# Reading a binder's interface with a cyanobacterial DUF5678 protein

An arginine on one of the target's helices meets two parts of the starting binder, lying against a strand's tryptophan and pairing with a helix's glutamate. The target is a DUF5678 domain-containing protein from Cyanophyceae, and the binder is a 79-residue miniprotein.

Target sequence: MTDSISQEQAQEMLRWLNKNRDTVLDLYKNQYIAYNEKGVIAHGENLQNVLEEANTTNQEFVIYLVPSCRYSIQILPIQV

Starting binder: SVLEKVKKLLKKKYFFPQAYRVDSKGNEYIIGFLLDKDENKGYWVGLFIDKNGNITNAVMEDASPSTVKEYEKIEELLQ

Co-folded model of the target and the binder:
């Protein structure tokens, strides 16, 4: 029952992304990241590996496929 | 309320989904960018969506002008 994201955490995750977008684009282009308000907890090119690594942390997170450049159109293929 | 403001903007403005989470009950949390091209404004929004597809809650954060310009460019490329 408790694997949902709270409203406060959701707000903080937006603030994190807004503040850190440039860094994420520089470091993780063309990768999946699992992140929450505290930062990136896993990343990589293989979604299953990223999910497995992130799930070991017992933290709530979202999956974001980082674009290859700032103007790339993203297609997010996951439906978890 | 933030939820009502987001729902109104979603009806008339551009939304670019970016990140997802689905819980064990099928509820979704979607982070995306909401572009108001008419006002040259943009917002990061988080949408809470129940298993029936209803938006039950929302959070939003004003985006930087540079990010707004990026999404305006993306929108132009999509036509």
């Amino acid at each position: 029952m408790t694997d949902s994201i709270s409203q406060e955490q959701a707000q903080e995750m937006l603030r994190w992304l807004n503040k850190n977008r440039d860094t994420v684009l520089d470091l993780y282009k063309n990768q999946y990241i699992a992140y929450n308000e505290k930062g990136v907890i896993a990343h990589g090119e293989n979604l299953q590996n990223v999910l497995e690594e992130a799930n070991t942390t017992n933290q709530e997170f979202v999956i974001y496929l980082v674009p290859s450049c700032r103007y790339s159109i993203q297609i997010l293929p996951i439906q978890v | 309320s933030v939820l009502e403001k987001v729902k109104k903007l979603l009806k008339k403005k551009y939304f670019f989904p970016q990140a997802y989470r689905v819980d064990s009950k099928g509820n979704e949390y979607i982070i995306g960018f909401l572009l108001d091209k008419d006002e040259n404004k943009g917002y990061w929004v988080g949408l809470f969506i129940d298993k029936n597809g209803n938006i039950t809650n929302a959070v939003m954060e004003d985006a930087s002008p540079s990010t707004v310009k990026e999404y305006e460019k993306i929108e132009e490329l999509l036509q």

All structures and effects on binding here are computed from a model's assessment of the interface, and none is measured. Each mutant is compared with the parent sequence, the best design up to that point. Mutations are always in the binder, and the residues they contact belong to the target.

## F48A + V59S + M60Y

F48 touches target A10, V59 packs against Q7, A10, Q11 and L14, and M60's backbone hydrogen-bonds to Q11. What follows from shrinking two side chains and making the third aromatic?

Prediction: Binding is far weaker, with no reliable pose. Alanine and serine may leave the target helix poorly covered, though tyrosine could contribute.

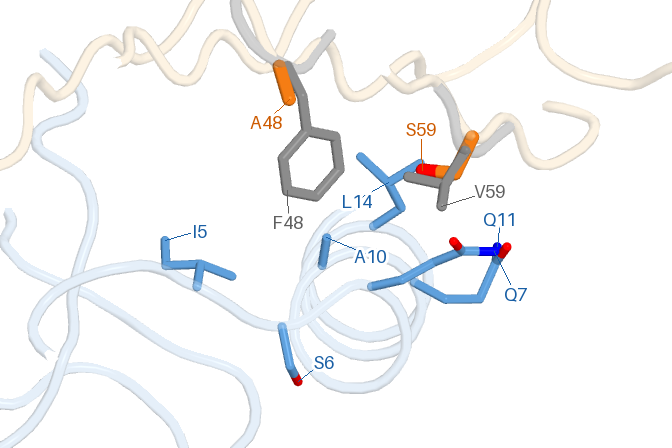
V59S and F48A are overlaid on the parent's pose near target Q7, A10, Q11 and L14, with old side chains gray, new ones orange and target residues blue. Here and below, any dashes link polar atoms that lie close in one sampled model; the text goes by what most predictions agree on, which may be fewer bonds.

## Y29I + I31T

Y29 lies against target I5, A10 and V62 and hydrogen-bonds to A10's backbone, while I31 touches L14 and V62. Can smaller residues serve?

Prediction: The model finds no convincing complex, and binding is much weaker. Both mutations remove carbon from a hydrophobic patch, probably loosening the fit.

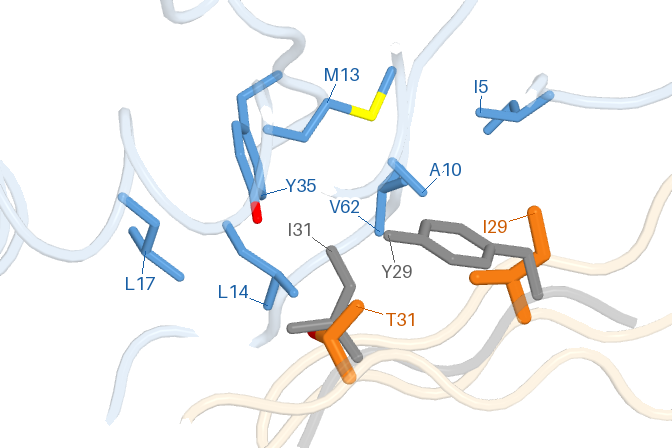
Y29I and I31T appear with target I5, A10, L14 and V62.

## Y29R + W44Y + L78M

Y29 covers that same patch, and L78 touches target I73. W44 spans L14, L17, N18 and R21, hydrogen-bonding to N18. How do these replacements fare?

Prediction: Binding weakens greatly, and the pose is uncertain. Arginine may put charge among nonpolar groups, and tyrosine offers less surface than tryptophan.

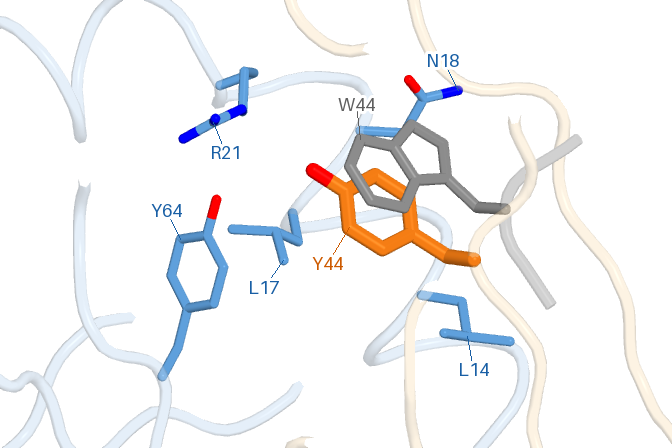
W44Y is shown beside target L14, L17, N18 and R21.

## K25D + E61F

K25 has no lasting target contact. E61 hydrogen-bonds to Q11, packs against L14 and R15, and forms a salt bridge with R15. What does moving the acid and adding a ring do?

Prediction: Much weaker binding results, without a dependable pose. The rigid ring may fit the helix poorly, but K25D's effect cannot be separated.

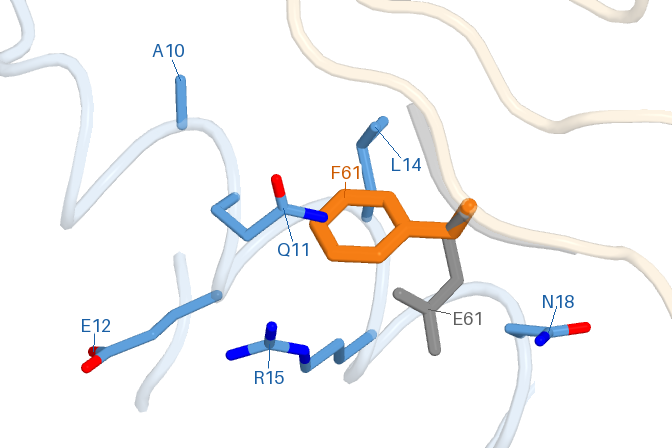
E61F is overlaid on the parent's pose near target Q11, L14 and R15.

## Q18Y + R21N + V59L

Q18 touches target Y64, and V59 sits on the helix. Binder R21 hydrogen-bonds to the backbones of D3 and F61 and packs against I5, E60 and V62. Do the new shapes fit?

Prediction: Binding is far weaker, and no placement is trustworthy. Asparagine probably lacks arginine's reach, while either larger residue could crowd the interface.

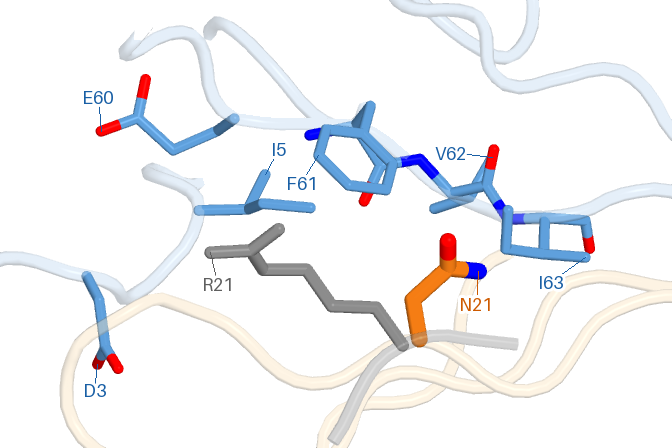
R21N is overlaid on the parent's pose near target D3, E60, F61 and V62.

## F48L + L78Y

F48 touches target A10, and L78 touches I73. What happens when aromatic and aliphatic side chains trade places?

Prediction: Binding is about the same, so the parent sequence stays. Both replacements keep those partners, suggesting some freedom of shape. Elsewhere, binder Y29 gains target M13 while I31 loses V62.

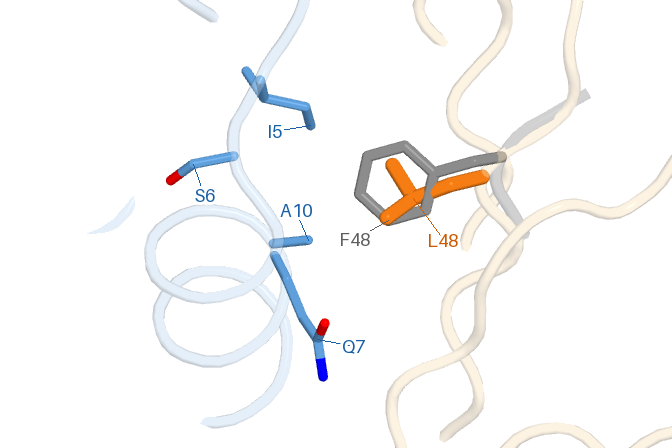
F48L is drawn with target I5, S6, Q7 and A10.

## R21Y + Y29E + E70K

Binder R21 and Y29 both touch target I5 and V62. E70 forms salt bridges with target R21 and R70, though it also lies near acidic D22. Can the charges be rearranged?

Prediction: Binding becomes much weaker, with no credible pose. Glutamate would face a nonpolar patch and lysine two arginines, and either could be costly.

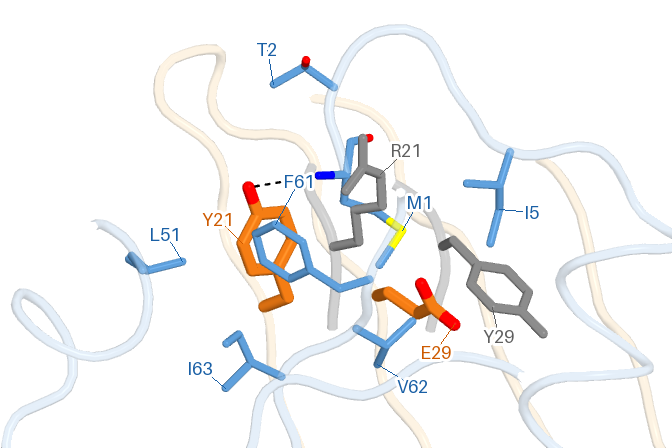
R21Y and Y29E appear with target I5, F61 and V62.

## Y20W + Y71F

Y20 makes a backbone-to-backbone hydrogen bond with target I63 and touches L76. Binder Y71 only grazes target R21. What do different rings bring?

Prediction: Binding is stronger, and this mutant becomes the parent sequence. W20 keeps the backbone bond and packs against Y32, I63, L76 and P77, while F71 settles against target R21. Added packing at either position could explain the gain.

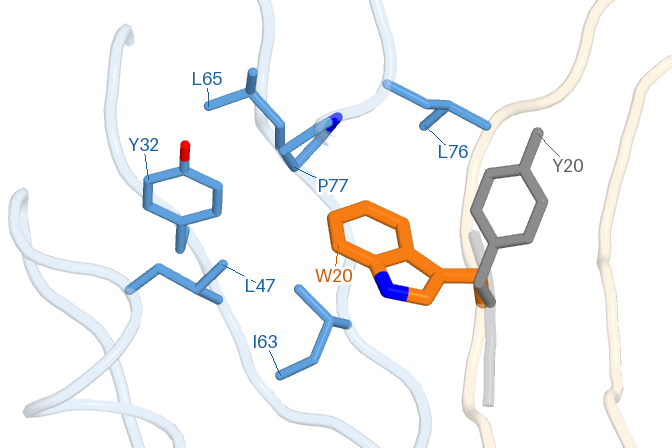
Y20W is shown among target Y32, I63, L76 and P77.

## E61Q + D62N + K73R

E61 pairs with target R15, D62's backbone hydrogen-bonds to N18, and K73 touches target Y71. What comes of neutralizing two acids and exchanging a base?

Prediction: Binding hardly changes, and the parent sequence stands. Q61 packs against R15 and hydrogen-bonds to its backbone, N62 just brushes N18, and R73 keeps Y71. The salt bridge appears dispensable.

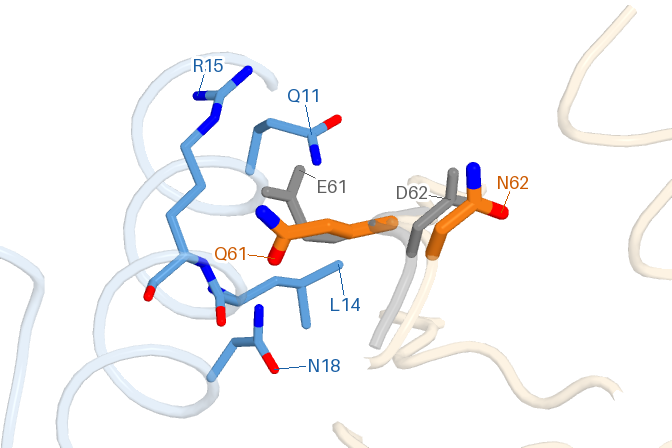
E61Q and D62N are drawn beside target Q11, L14, R15 and N18.

## A19L + F48V

A19 lies against target V62 and Y64, and F48 against A10. Can one grow while the other shrinks?

Prediction: Binding is far weaker, and the complex is unresolved. Leucine may crowd the neighboring target strand, or valine may fall short of A10.

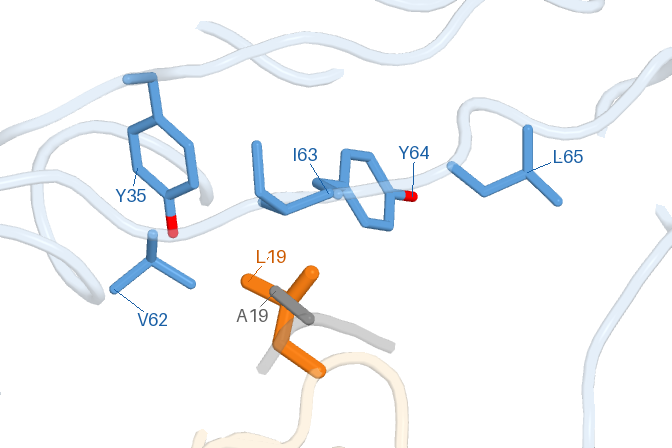
A19L appears with target Y35, V62 and Y64.

## K25R + V59T

K25 skims target D3, and V59 touches Q7, A10, Q11 and L14. How do two similarly shaped replacements behave?

Prediction: Binding stays roughly level, and neither mutation is kept. R25 has no persistent contact, and T59 retains only A10 and Q11. Threonine's valine-like branching may preserve enough of the fit.

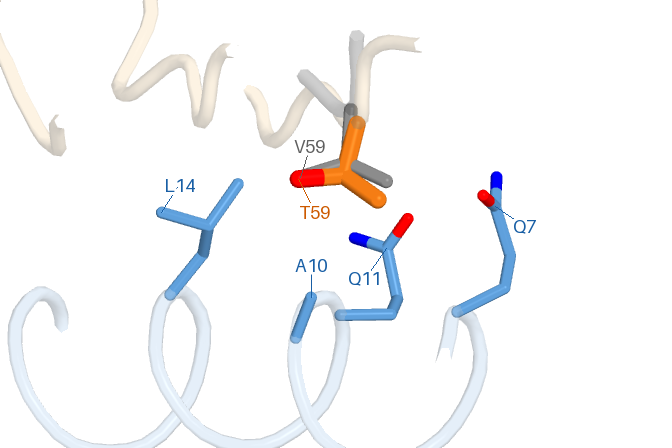
V59T is shown against target Q7, A10, Q11 and L14.

## D23E + F48L + E70K

D23 sits near the like-charged target D3, F48 touches A10, and E70 pairs with target R21 and R70. What does this combination do?

Prediction: Binding weakens sharply. K70 has no stable contact, E23 touches S4 but approaches acidic E60, and L48 packs against I5 and A10. Since F48L was tolerated earlier, the lost salt bridges are a likelier cause, perhaps alongside D23E.

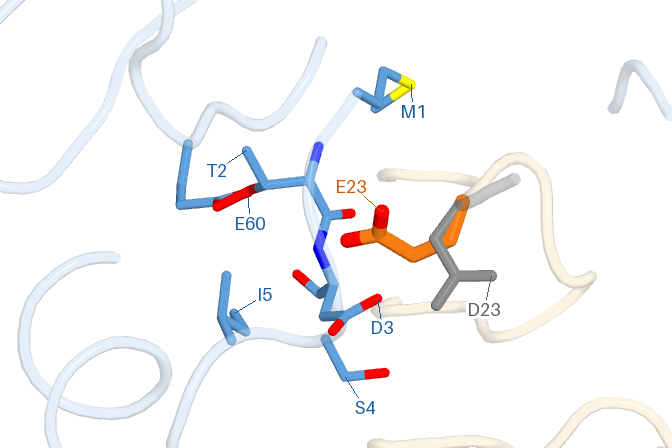
D23E is drawn near target D3, S4 and E60.

## W20Y + I74V

W20 packs against target Y32, I63, L76 and P77, and I74 touches target Y71. What if both get smaller?

Prediction: Binding is essentially unchanged, so the parent sequence remains. Y20 keeps only the backbone bond to I63, and V74 still touches Y71. Tryptophan's extra packing may therefore matter less than it appears, leaving F71 a possible source of the earlier gain.

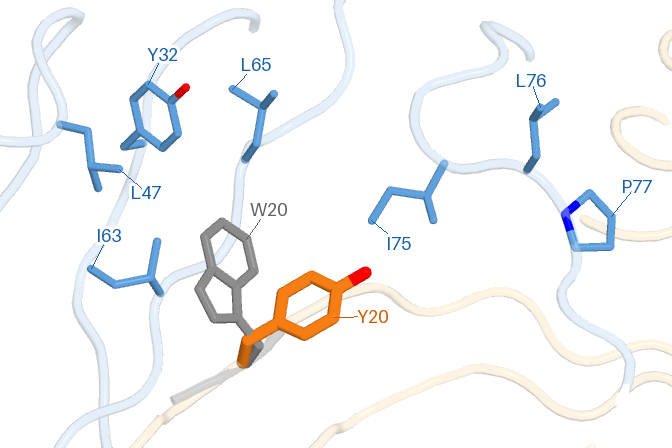
W20Y appears among target Y32, I63, L76 and P77.

## A19S + E61I

A19 touches target V62 and Y64, while E61 contacts Q11, L14 and R15. What follows from adding a hydroxyl and removing a charge?

Prediction: Stronger binding makes this the new parent sequence. S19 hydrogen-bonds to Y35 and packs against Y35 and V62, and I61 lies against L14, R15 and N18. A small polar partner for Y35, nonpolar cover for the helix, or both may outweigh the lost salt bridge.

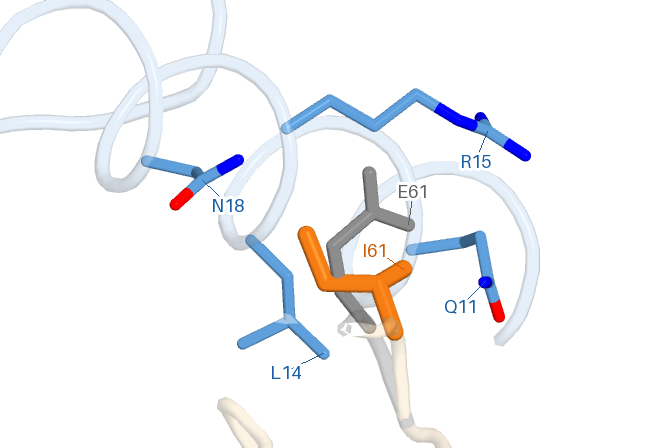
E61I is shown with target Q11, L14, R15 and N18.

## E28W + F48Y + L78M

E28 now scarcely reaches target I78, F48 touches A10, and L78 touches I73. What do an indole, a hydroxyl and a more flexible chain change?

Prediction: Binding is stronger, and all three mutations are carried forward. W28 packs against I78, Y48 hydrogen-bonds to the backbones of I5 and S6, and M78 keeps I73. Binder R21 also gains a hydrogen bond to N55. The new contacts plausibly help, but no mutation is tested alone.

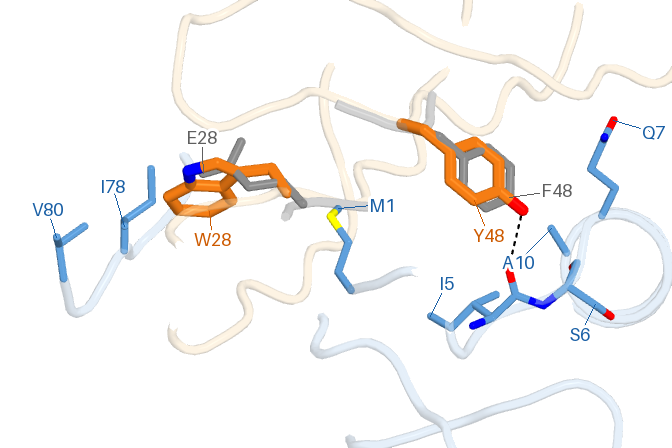
F48Y and E28W are drawn with target I5, S6, A10 and I78.

## I31K + E70D + L77W

I31 touches target L14 and V62, E70 bridges target R21 and R70, and L77 touches target Y71. How do an added charge, a shorter acid and a large ring fare?

Prediction: The pose becomes unreliable and binding far weaker. Burying lysine is a likely penalty, and aspartate may not reach both arginines.

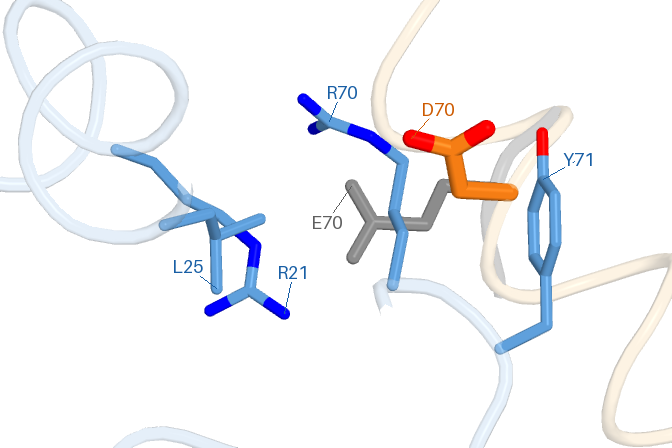
E70D is overlaid on the parent's pose near target R21, R70 and Y71.

## R21L + W28H

Binder R21 now pairs with target E60, hydrogen-bonds to N55 and F61's backbone, and packs against F61 and V62. W28 touches I78. Can leucine and histidine substitute?

Prediction: Binding is much weaker, with no settled pose. Leucine cannot make arginine's polar contacts, which may matter more than the smaller ring.

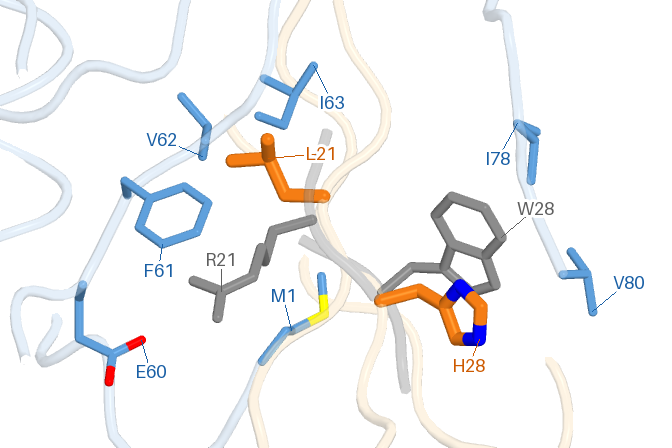
R21L and W28H are overlaid on the parent's pose near target E60, F61, V62 and I78.

## W28G + V59K + E70M

W28 touches target I78, V59 touches Q7, A10 and L14, and E70 pairs with both arginines. What happens when all three change character?

Prediction: Far weaker binding accompanies an uncertain pose. Lost packing, a lysine crowding the helix and missing salt bridges are all plausible causes.

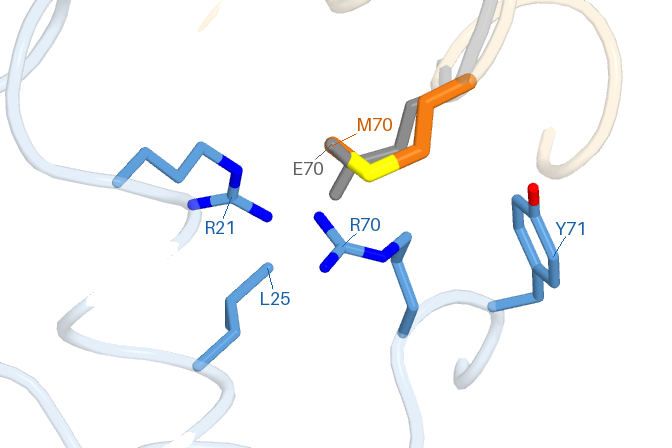
E70M is overlaid on the parent's pose near target R21, R70 and Y71.

## R21Q + D23F + A63R

Binder R21 contacts target N55, E60, F61 and V62, D23 touches T2, and A63 grazes N18. Does glutamine suit the strand when two loop residues grow?

Prediction: Binding weakens greatly, and the model cannot place the binder firmly. Glutamine gives up the salt bridge with E60, although the bulkier loops may also interfere.

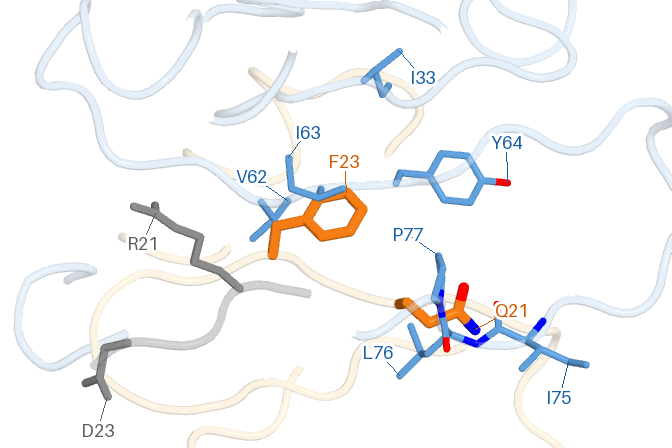
R21Q and D23F are overlaid on the parent's pose, with target V62, I63, Y64 and L76 drawn.

## The resulting design

The best design combines A19S + Y20W + E28W + F48Y + E61I + Y71F + L78M. Its modelled interface is confident, and its predicted binding is far stronger than the starting binder's.

Final binder: SVLEKVKKLLKKKYFFPQSWRVDSKGNWYIIGFLLDKDENKGYWVGLYIDKNGNITNAVMIDASPSTVKEFEKIEELMQ

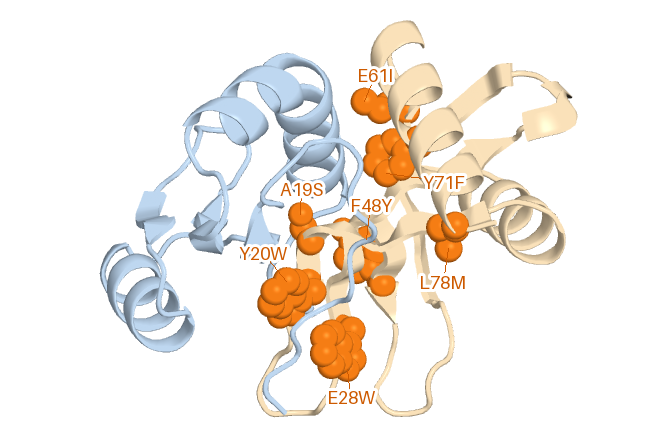
The final complex shows the target in pale blue, the binder in pale orange and the changed side chains as orange spheres.

## What this target wants

The predictions favor hydrophobic cover for target A10, L14 and V62, supplied by binder Y29, I31, W44, V59 and I61. Beside the target's strand, they favor a small residue such as serine at binder position 19 and an aromatic at 20, whose backbone bonds to I63. The best design adds Y48 to hydrogen-bond near the target's N terminus, W28 against target I78 and F71 against target R21.

Two charges appear worth preserving: binder R21 near target E60 and F61, and binder E70 between target R21 and R70. Every mutant replacing either has far weaker predicted binding, whereas the acid at binder position 61 is expendable. Positions 73, 74 and 78 tolerate the changes tried.

The predictions argue against charges at binder positions 29, 31 and 59, leucine at 19, phenylalanine at 61, and alanine or valine at 48. Because mutations always come in groups, each preference remains an inference.